Side-chain replacements in a nanobody designed against a DUF1330 protein

The starting design was a nanobody (VHH) of 122 residues, modelled with all three CDR loops against a DUF1330 domain-containing protein from Pseudomonadota. The structures and binding effects described here all came from computer prediction, not from measurement.

Target sequence: MTQPAASSHAVIVMYDAPAELDAWMHGDHYREVLATPGVTGVRRYEVLDGPQACRKYLAVIETDDLDATLAWRDSEAGARSQQDANQRGVANRLGLTCRRIY

Starting nanobody: QVQLAESGGGLVQAGGSLRLSCAASGRTDGLVRMGWFRQAPGKERDFVAGISLLDGYTYYADSVKGRFTITRDNYKNTLYLQMDSLKPEDTAVYYCKGDLLIPGEYRVKKVWGQGTLVTVSS

In silico complex, binder last:
């Protein structure tokens, strides 16, 4: 079994969402995320513990072209995608852009 | 399984134009992204242009912006690269790439075409 090449960067998004969104999130939404420029993978976590302002969920979006991924996020297409998620109940986003160092 | 077949490469004078085609066949329902890459001799494969298949978003390397245009004919499952104002530094083997989502996977799988040579003479 061939191990996938490690991605150079990640966009980490913490957020709140009702559990009713799981099917959409893991289906259509993550298909859209995986279609985003540069994106190589996505993993979603439920946050079990953290500071008082901690969000309920965390997603790690891996990318080999961070600039292209961020350009899409900041485009009209990215804005429409975010608005759709917001209207469905995704809220309180906190985003981080990261470079892999190990 | 998805197969990609490029065509349209050739020899062209600087300032000229070429149109590359990439026909996708097989189980193409999992394709979420397509693009063009190029490789000059002794160099790594560099990104040229891409398109997200769900929303049609296009994006380009800085070196080709304003000169190259990526489009897709969804009906024919064919990707195009219109290359205008060609320069000698555009000389390379051009590869079509598809990013395939396998159901249940958290990562995309890359599929490559065989490549088509573009030579731009001075």
């Amino acid at each position: 079994m061939t191990q996938p090449a490690a991605s150079s960067h990640a966009v980490i998004v913490m957020y709140d969402a009702p559990a009713e969104l799981d099917a959409w999130m893991h289906g259509d939404h993550y298909r859209e995320v995986l279609a985003t420029p540069g994106v190589t993978g996505v993993r979603r976590y439920e946050v079990l513990d953290g500071p008082q302002a901690c969000r309920k969920y965390l997603a790690v979006i891996e990318t080999d072209d961070l600039d292209a991924t961020l350009a899409w996020r900041d485009s009209e297409a990215g804005a429409r995608s975010q608005q759709d998620a917001n209207q469905r109940g995704v809220a309180n986003r906190l985003g981080l852009t990261c470079r892999r160092i190990y | 399984q998805v197969q990609l077949a490029e065509s349209g490469g050739g020899l062209v004078q600087a300032g000229g134009s070429l149109r590359l085609s990439c026909a996708a066949s097989g189980r193409t329902d999992g394709l979420v992204r397509m693009g063009w890459f190029r490789q000059a001799p002794g160099k790594e494969r560099d990104f040229v242009a891409g398109i997200s298949l769900l929303d049609g978003y296009t994006y380009y390397a800085d070196s080709v912006k304003g000169r190259f245009t990526i489009t897709r004919d969804n009906y024919k499952n064919t990707l195009y690269l219109q290359m205008d104002s060609l320069k000698p530094e555009d000389t390379a083997v051009y590869y079509c790439k598809g990013d395939l989502l396998i159901p249940g996977e958290y990562r995309v799988k890359k599929v490559w075409g065989q490549g088509t040579l573009v030579t731009v003479s001075s």

Residues are numbered sequentially along each chain, not by an antibody scheme. CDR1 and CDR2 gathered around the end of a target helix, at R31, L34 and A35, and the loop that follows it. CDR2 also reached target W72 on another helix. In CDR3, nanobody Y106 and V108 made backbone hydrogen bonds with strand residues V42 and T40 of the target, while nanobody R107 formed a salt bridge with target E62. Each variant was compared with the parent sequence, meaning the best design up to that point.

R33L, in CDR1, amounted to a large downgrade in predicted binding. The nanobody's arginine had hydrogen-bonded to the backbone of target L34, T36 and V39, and with leucine the model found no reliable placement for the nanobody. Exposed carbonyls at the end of a helix suit a long hydrogen-bond donor, and leucine presumably left them unsatisfied.

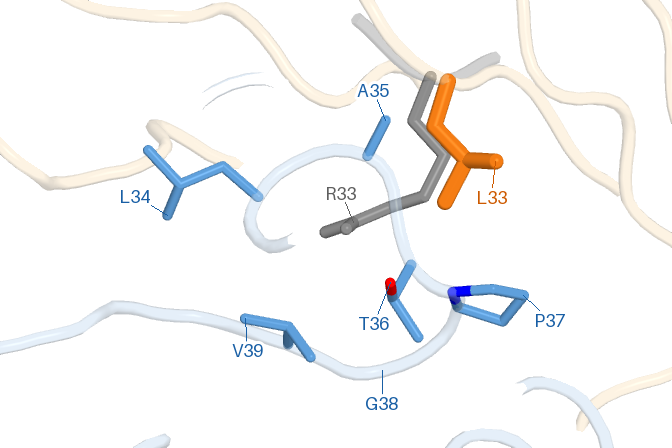
R33L beside target L34 through V39, with the old side chain gray, the new one orange and target residues blue. Only one of the repeated predictions is pictured each time, with dashes for its possible hydrogen bonds; the text counts only contacts that most of the models share.

Y57W, in CDR2, was a probable impairment. The tyrosine had rested against target P37, W72 and S75. Tryptophan kept these neighbors and added target A71, and nanobody Y59 reached target A68, but nanobody V32 lost touch with target R31. The larger ring may have shifted the nanobody, so that extra contact did not mean a better fit.

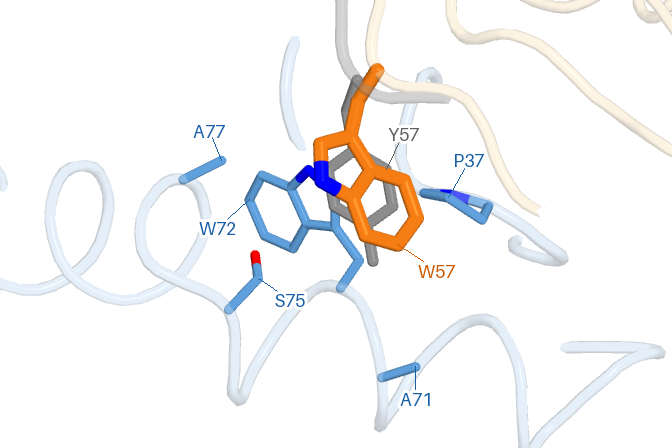
Y57W with target P37, A71, W72, S75 and A77.

Swapped into the parent sequence, Y57I severely impaired predicted binding. No dependable complex emerged. Isoleucine is hydrophobic, but its branched shape probably could not reproduce the flat face that tyrosine presented to target P37 and W72.

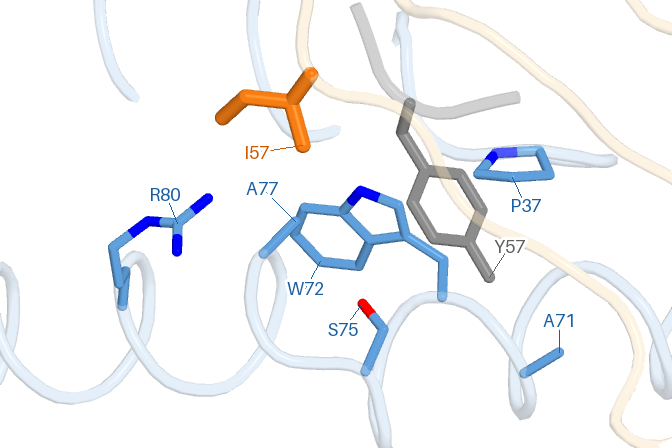
Y57I with target P37, W72, S75 and their neighbors.

Y57H, when placed in the parent sequence, shifted computed binding very unfavorably. The nanobody's position again became uncertain. Histidine is flat and aromatic, but its smaller, more polar ring may have covered target P37 and W72 too poorly.

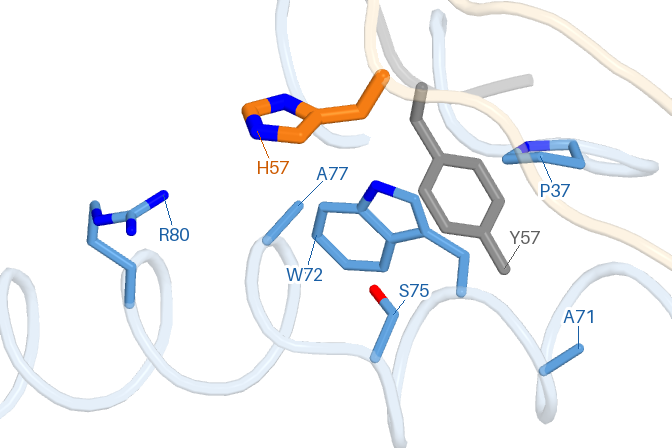
Y57H among target residues including P37, W72 and S75.

As for L101W, in CDR3, the nanobody ended up with better predicted binding. Leucine had touched only target L34, whereas tryptophan spread across Y30, R31 and L34 on the same helix. Nanobody V32 and S52 also gained contact with target L34 and A35, respectively, although nanobody R107 lost target G41. The broad indole ring likely buried more of the helix surface, and L101W entered the parent sequence.

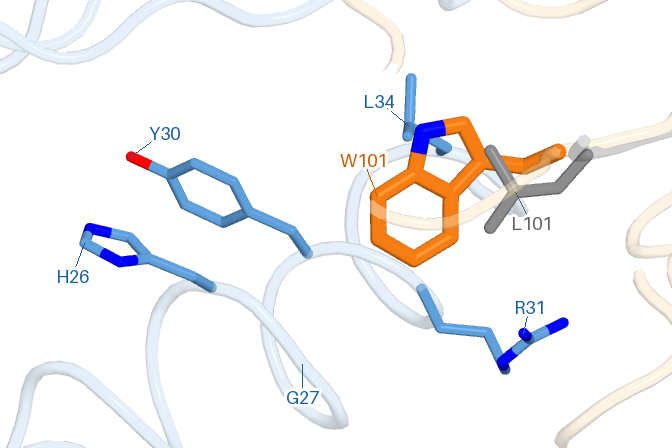
L101W with target H26, G27, Y30, R31 and L34.

Y57F was best regarded as neutral for modelled binding. Phenylalanine met target P37, W72 and S75 just as tyrosine had, though nanobody S52 lost its close fit against target A35. Since the two side chains differ only by a hydroxyl, the six-membered ring appeared to do the work. The parent sequence kept tyrosine.

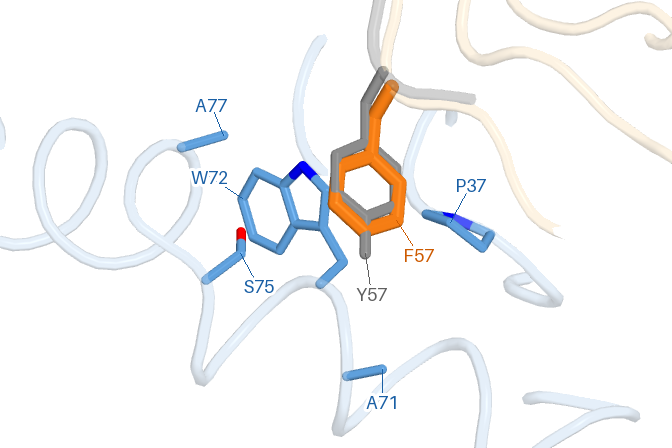
Y57F with target P37, A71, W72, S75 and A77.

D55M, in CDR2, came out as a likely impairment. Aspartate had accepted a hydrogen bond from target W72, and methionine traded this for contact with target E32, A35 and W72. In the starting design the aspartate lay near the like charge of target E32, so removing it might have seemed helpful. The result suggested that the hydrogen bond was worth more than the added nonpolar contact.

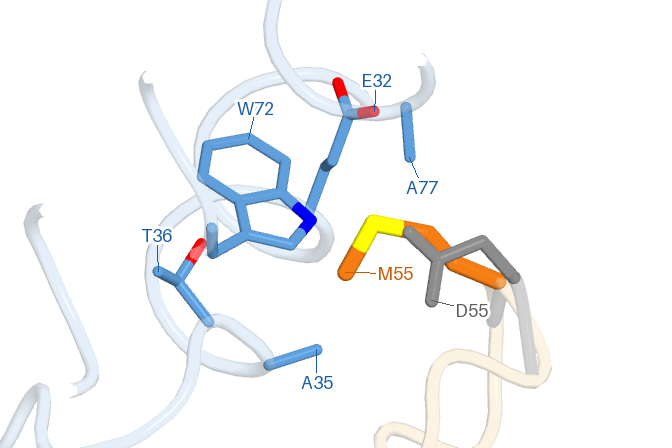
D55M with target E32, A35, T36, W72 and A77.

Introduced into the parent sequence, V32Y in CDR1 sharply weakened predicted binding. Valine had nestled against target L34 and A35, and the tyrosine variant could not be docked with any certainty. There was probably too little room against the helix for an aromatic ring.

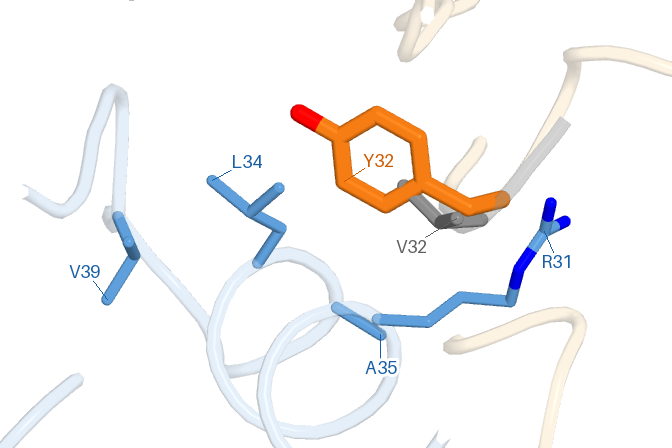
V32Y with target R31, L34, A35 and V39.

Y57R moved computed binding far in the unfavorable direction. The ring's contacts with target P37, W72 and S75 gave way to an unresolved binding mode. Arginine can stack on tryptophan, but a flexible, charged side chain seemed a poor substitute on this largely nonpolar patch.

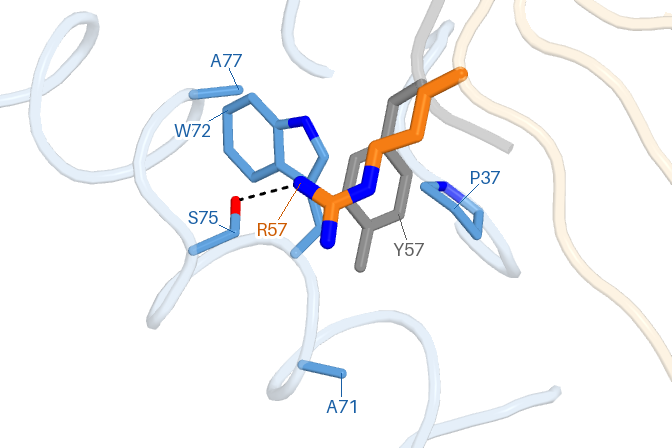
Y57R with target P37, A71, W72, S75 and A77.

With Y106P, in CDR3, the nanobody was predicted to bind better. In the parent sequence, tyrosine had lain against target V42, R43 and E62 and hydrogen-bonded to E62. Proline kept only the contact with R43 and the backbone hydrogen bond with V42, so the contacts alone did not explain the gain. Its ring restricts the backbone and may have held CDR3 in a shape suited to the target strand. Y106P was carried forward alongside L101W.

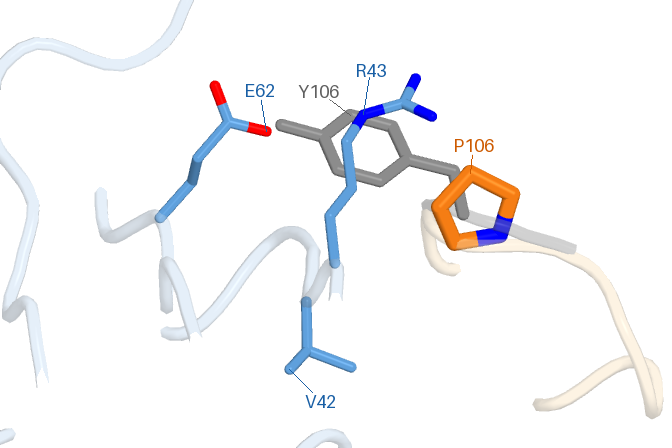
Y106P with target V42, R43 and E62.

V32W counted as a major downgrade to modelled binding. Valine now sat against target R31 and A35, and tryptophan left the model without a credible arrangement of the two proteins. Like the tyrosine variant, it pointed to a space too tight for a bulky side chain.

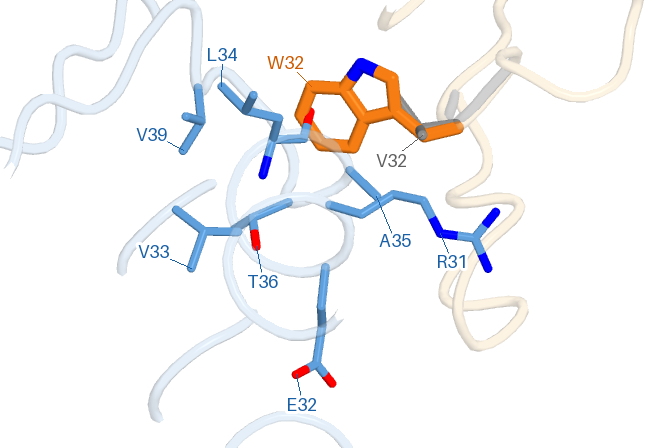
V32W, laid onto the earlier design's pose, with target R31 through T36 and V39.

Y57S was a probable impairment, and a large one. Serine made no lasting contact with the target, and nanobody S52 and D55 lost their hydrogen bonds to target A35 and W72. Nanobody R33 gained contact with target A35, and nanobody R107 with target A5 and T40, but these evidently did not compensate. The ring at position 57 thus seemed to steady its CDR2 neighbors as well as covering its own patch.

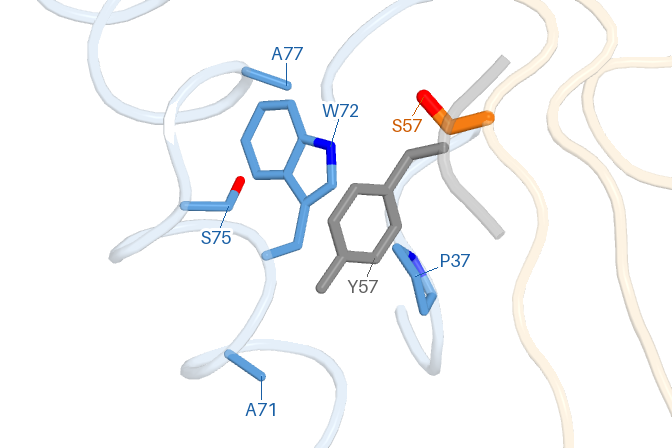
Y57S with target P37, A71, W72, S75 and A77.

Substituted into the parent sequence, R33F greatly impaired predicted binding. No trustworthy complex formed once the arginine's hydrogen bonds to the backbone of target L34, T36 and V39 were removed. Phenylalanine, like leucine, has no side-chain donor, which suggested that hydrophobic bulk could not stand in for those bonds.

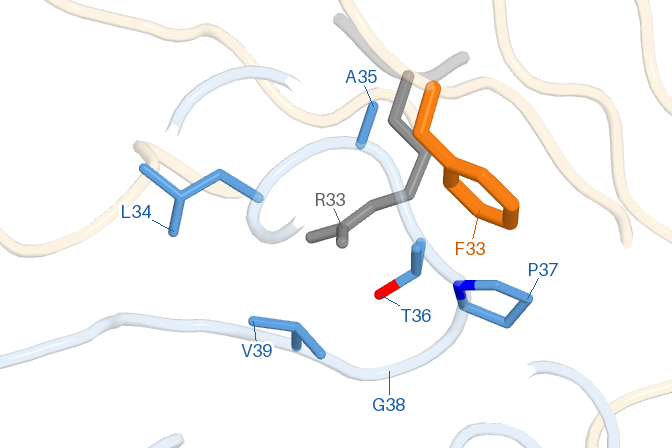
R33F with the target segment from L34 to V39.

Y57R, placed this time in the parent sequence carrying P106, again shifted computed binding very unfavorably. The nanobody had no well-defined position without the ring against target P37, W72 and S75. The change in CDR3 had apparently not relaxed this requirement in CDR2.

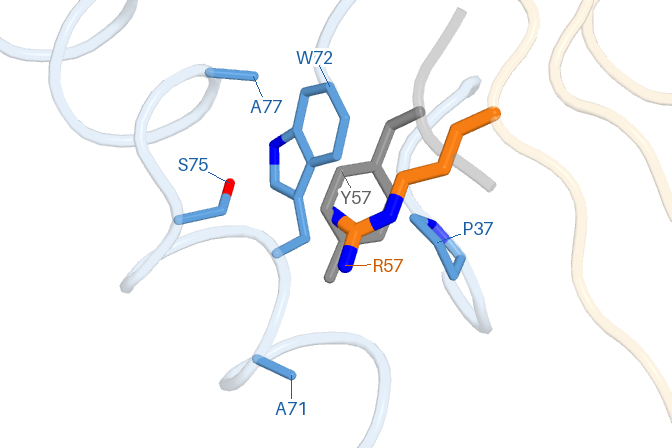
Y57R beside target P37, W72, S75 and nearby alanines.

As for S52N, in CDR2, the nanobody ended up with far better predicted binding. Both serine and asparagine touched target A35 and hydrogen-bonded to its backbone, and the only other difference was that nanobody W101 lost contact with target L34. The contacts therefore left the size of the gain unexplained, although the longer amide may have reached the backbone with better geometry. S52N joined the parent sequence.

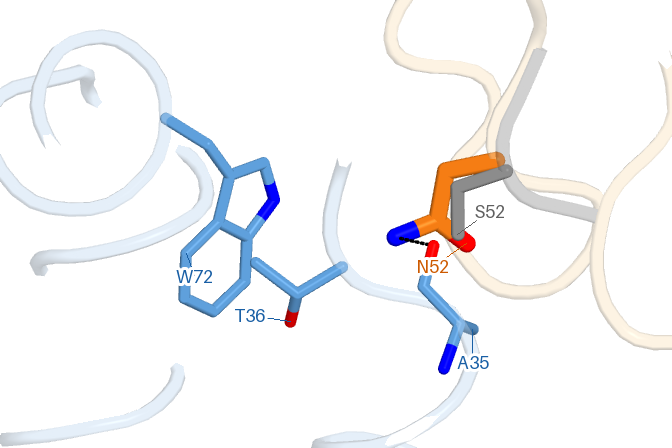
S52N with target A35, T36 and W72.

D55N proved a steep downgrade in modelled binding. Aspartate had hydrogen-bonded to target W72, whereas asparagine only grazed it. The two are almost the same size, but a carboxylate is the stronger acceptor for an indole NH. Together with the methionine variant, this suggested that the position needed that acceptor more than a particular bulk.

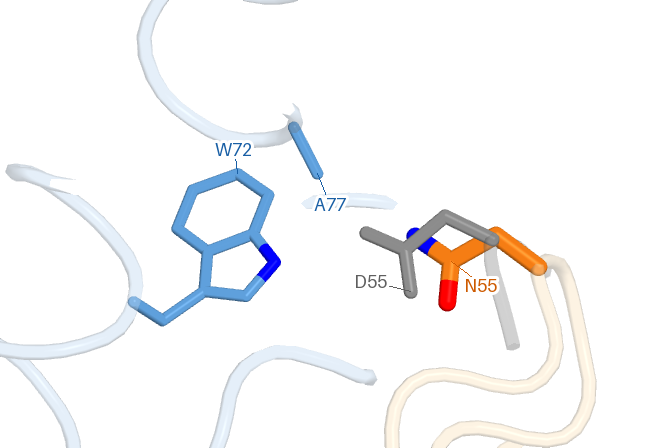
D55N with target W72 and A77.

The best design overall was S52N/L101W/Y106P. It was predicted to bind far better than the starting design, and its interface was modelled with confidence.

Final nanobody: QVQLAESGGGLVQAGGSLRLSCAASGRTDGLVRMGWFRQAPGKERDFVAGINLLDGYTYYADSVKGRFTITRDNYKNTLYLQMDSLKPEDTAVYYCKGDLWIPGEPRVKKVWGQGTLVTVSS

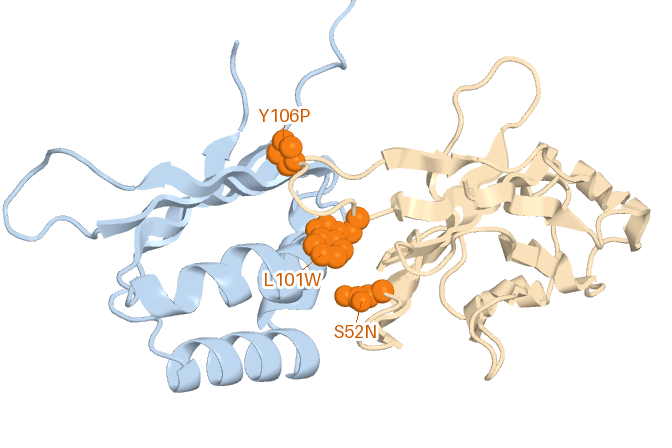
The whole final complex, with the target pale blue, the nanobody pale orange and the side chains that differ from the start as orange spheres.

The predictions favored a binder that supplied hydrogen bonds to the target backbone around the end of the helix: arginine at nanobody position 33 for target L34, T36 and V39, and asparagine at 52 for target A35. Around target W72, they favored aspartate at 55 as an acceptor and a six-membered aromatic ring, tyrosine or phenylalanine, at 57, which also covered target P37. The helix face suited a compact valine at 32 and a broad tryptophan at 101, which finally lay against target G27 and R31. Along the target strand, proline was preferred to tyrosine at 106. Nanobody R107 and V108 kept their salt bridge and backbone pairing in the final design, though neither was tested by replacement.

The replacements to avoid, by the same predictions, were hydrophobic residues at 33, large aromatics at 32, uncharged substitutes at 55, and smaller, nonaromatic or oversized side chains at 57. Additional contacts alone were an unreliable guide, since Y57W and D55M each touched more of the target yet were expected to bind less well.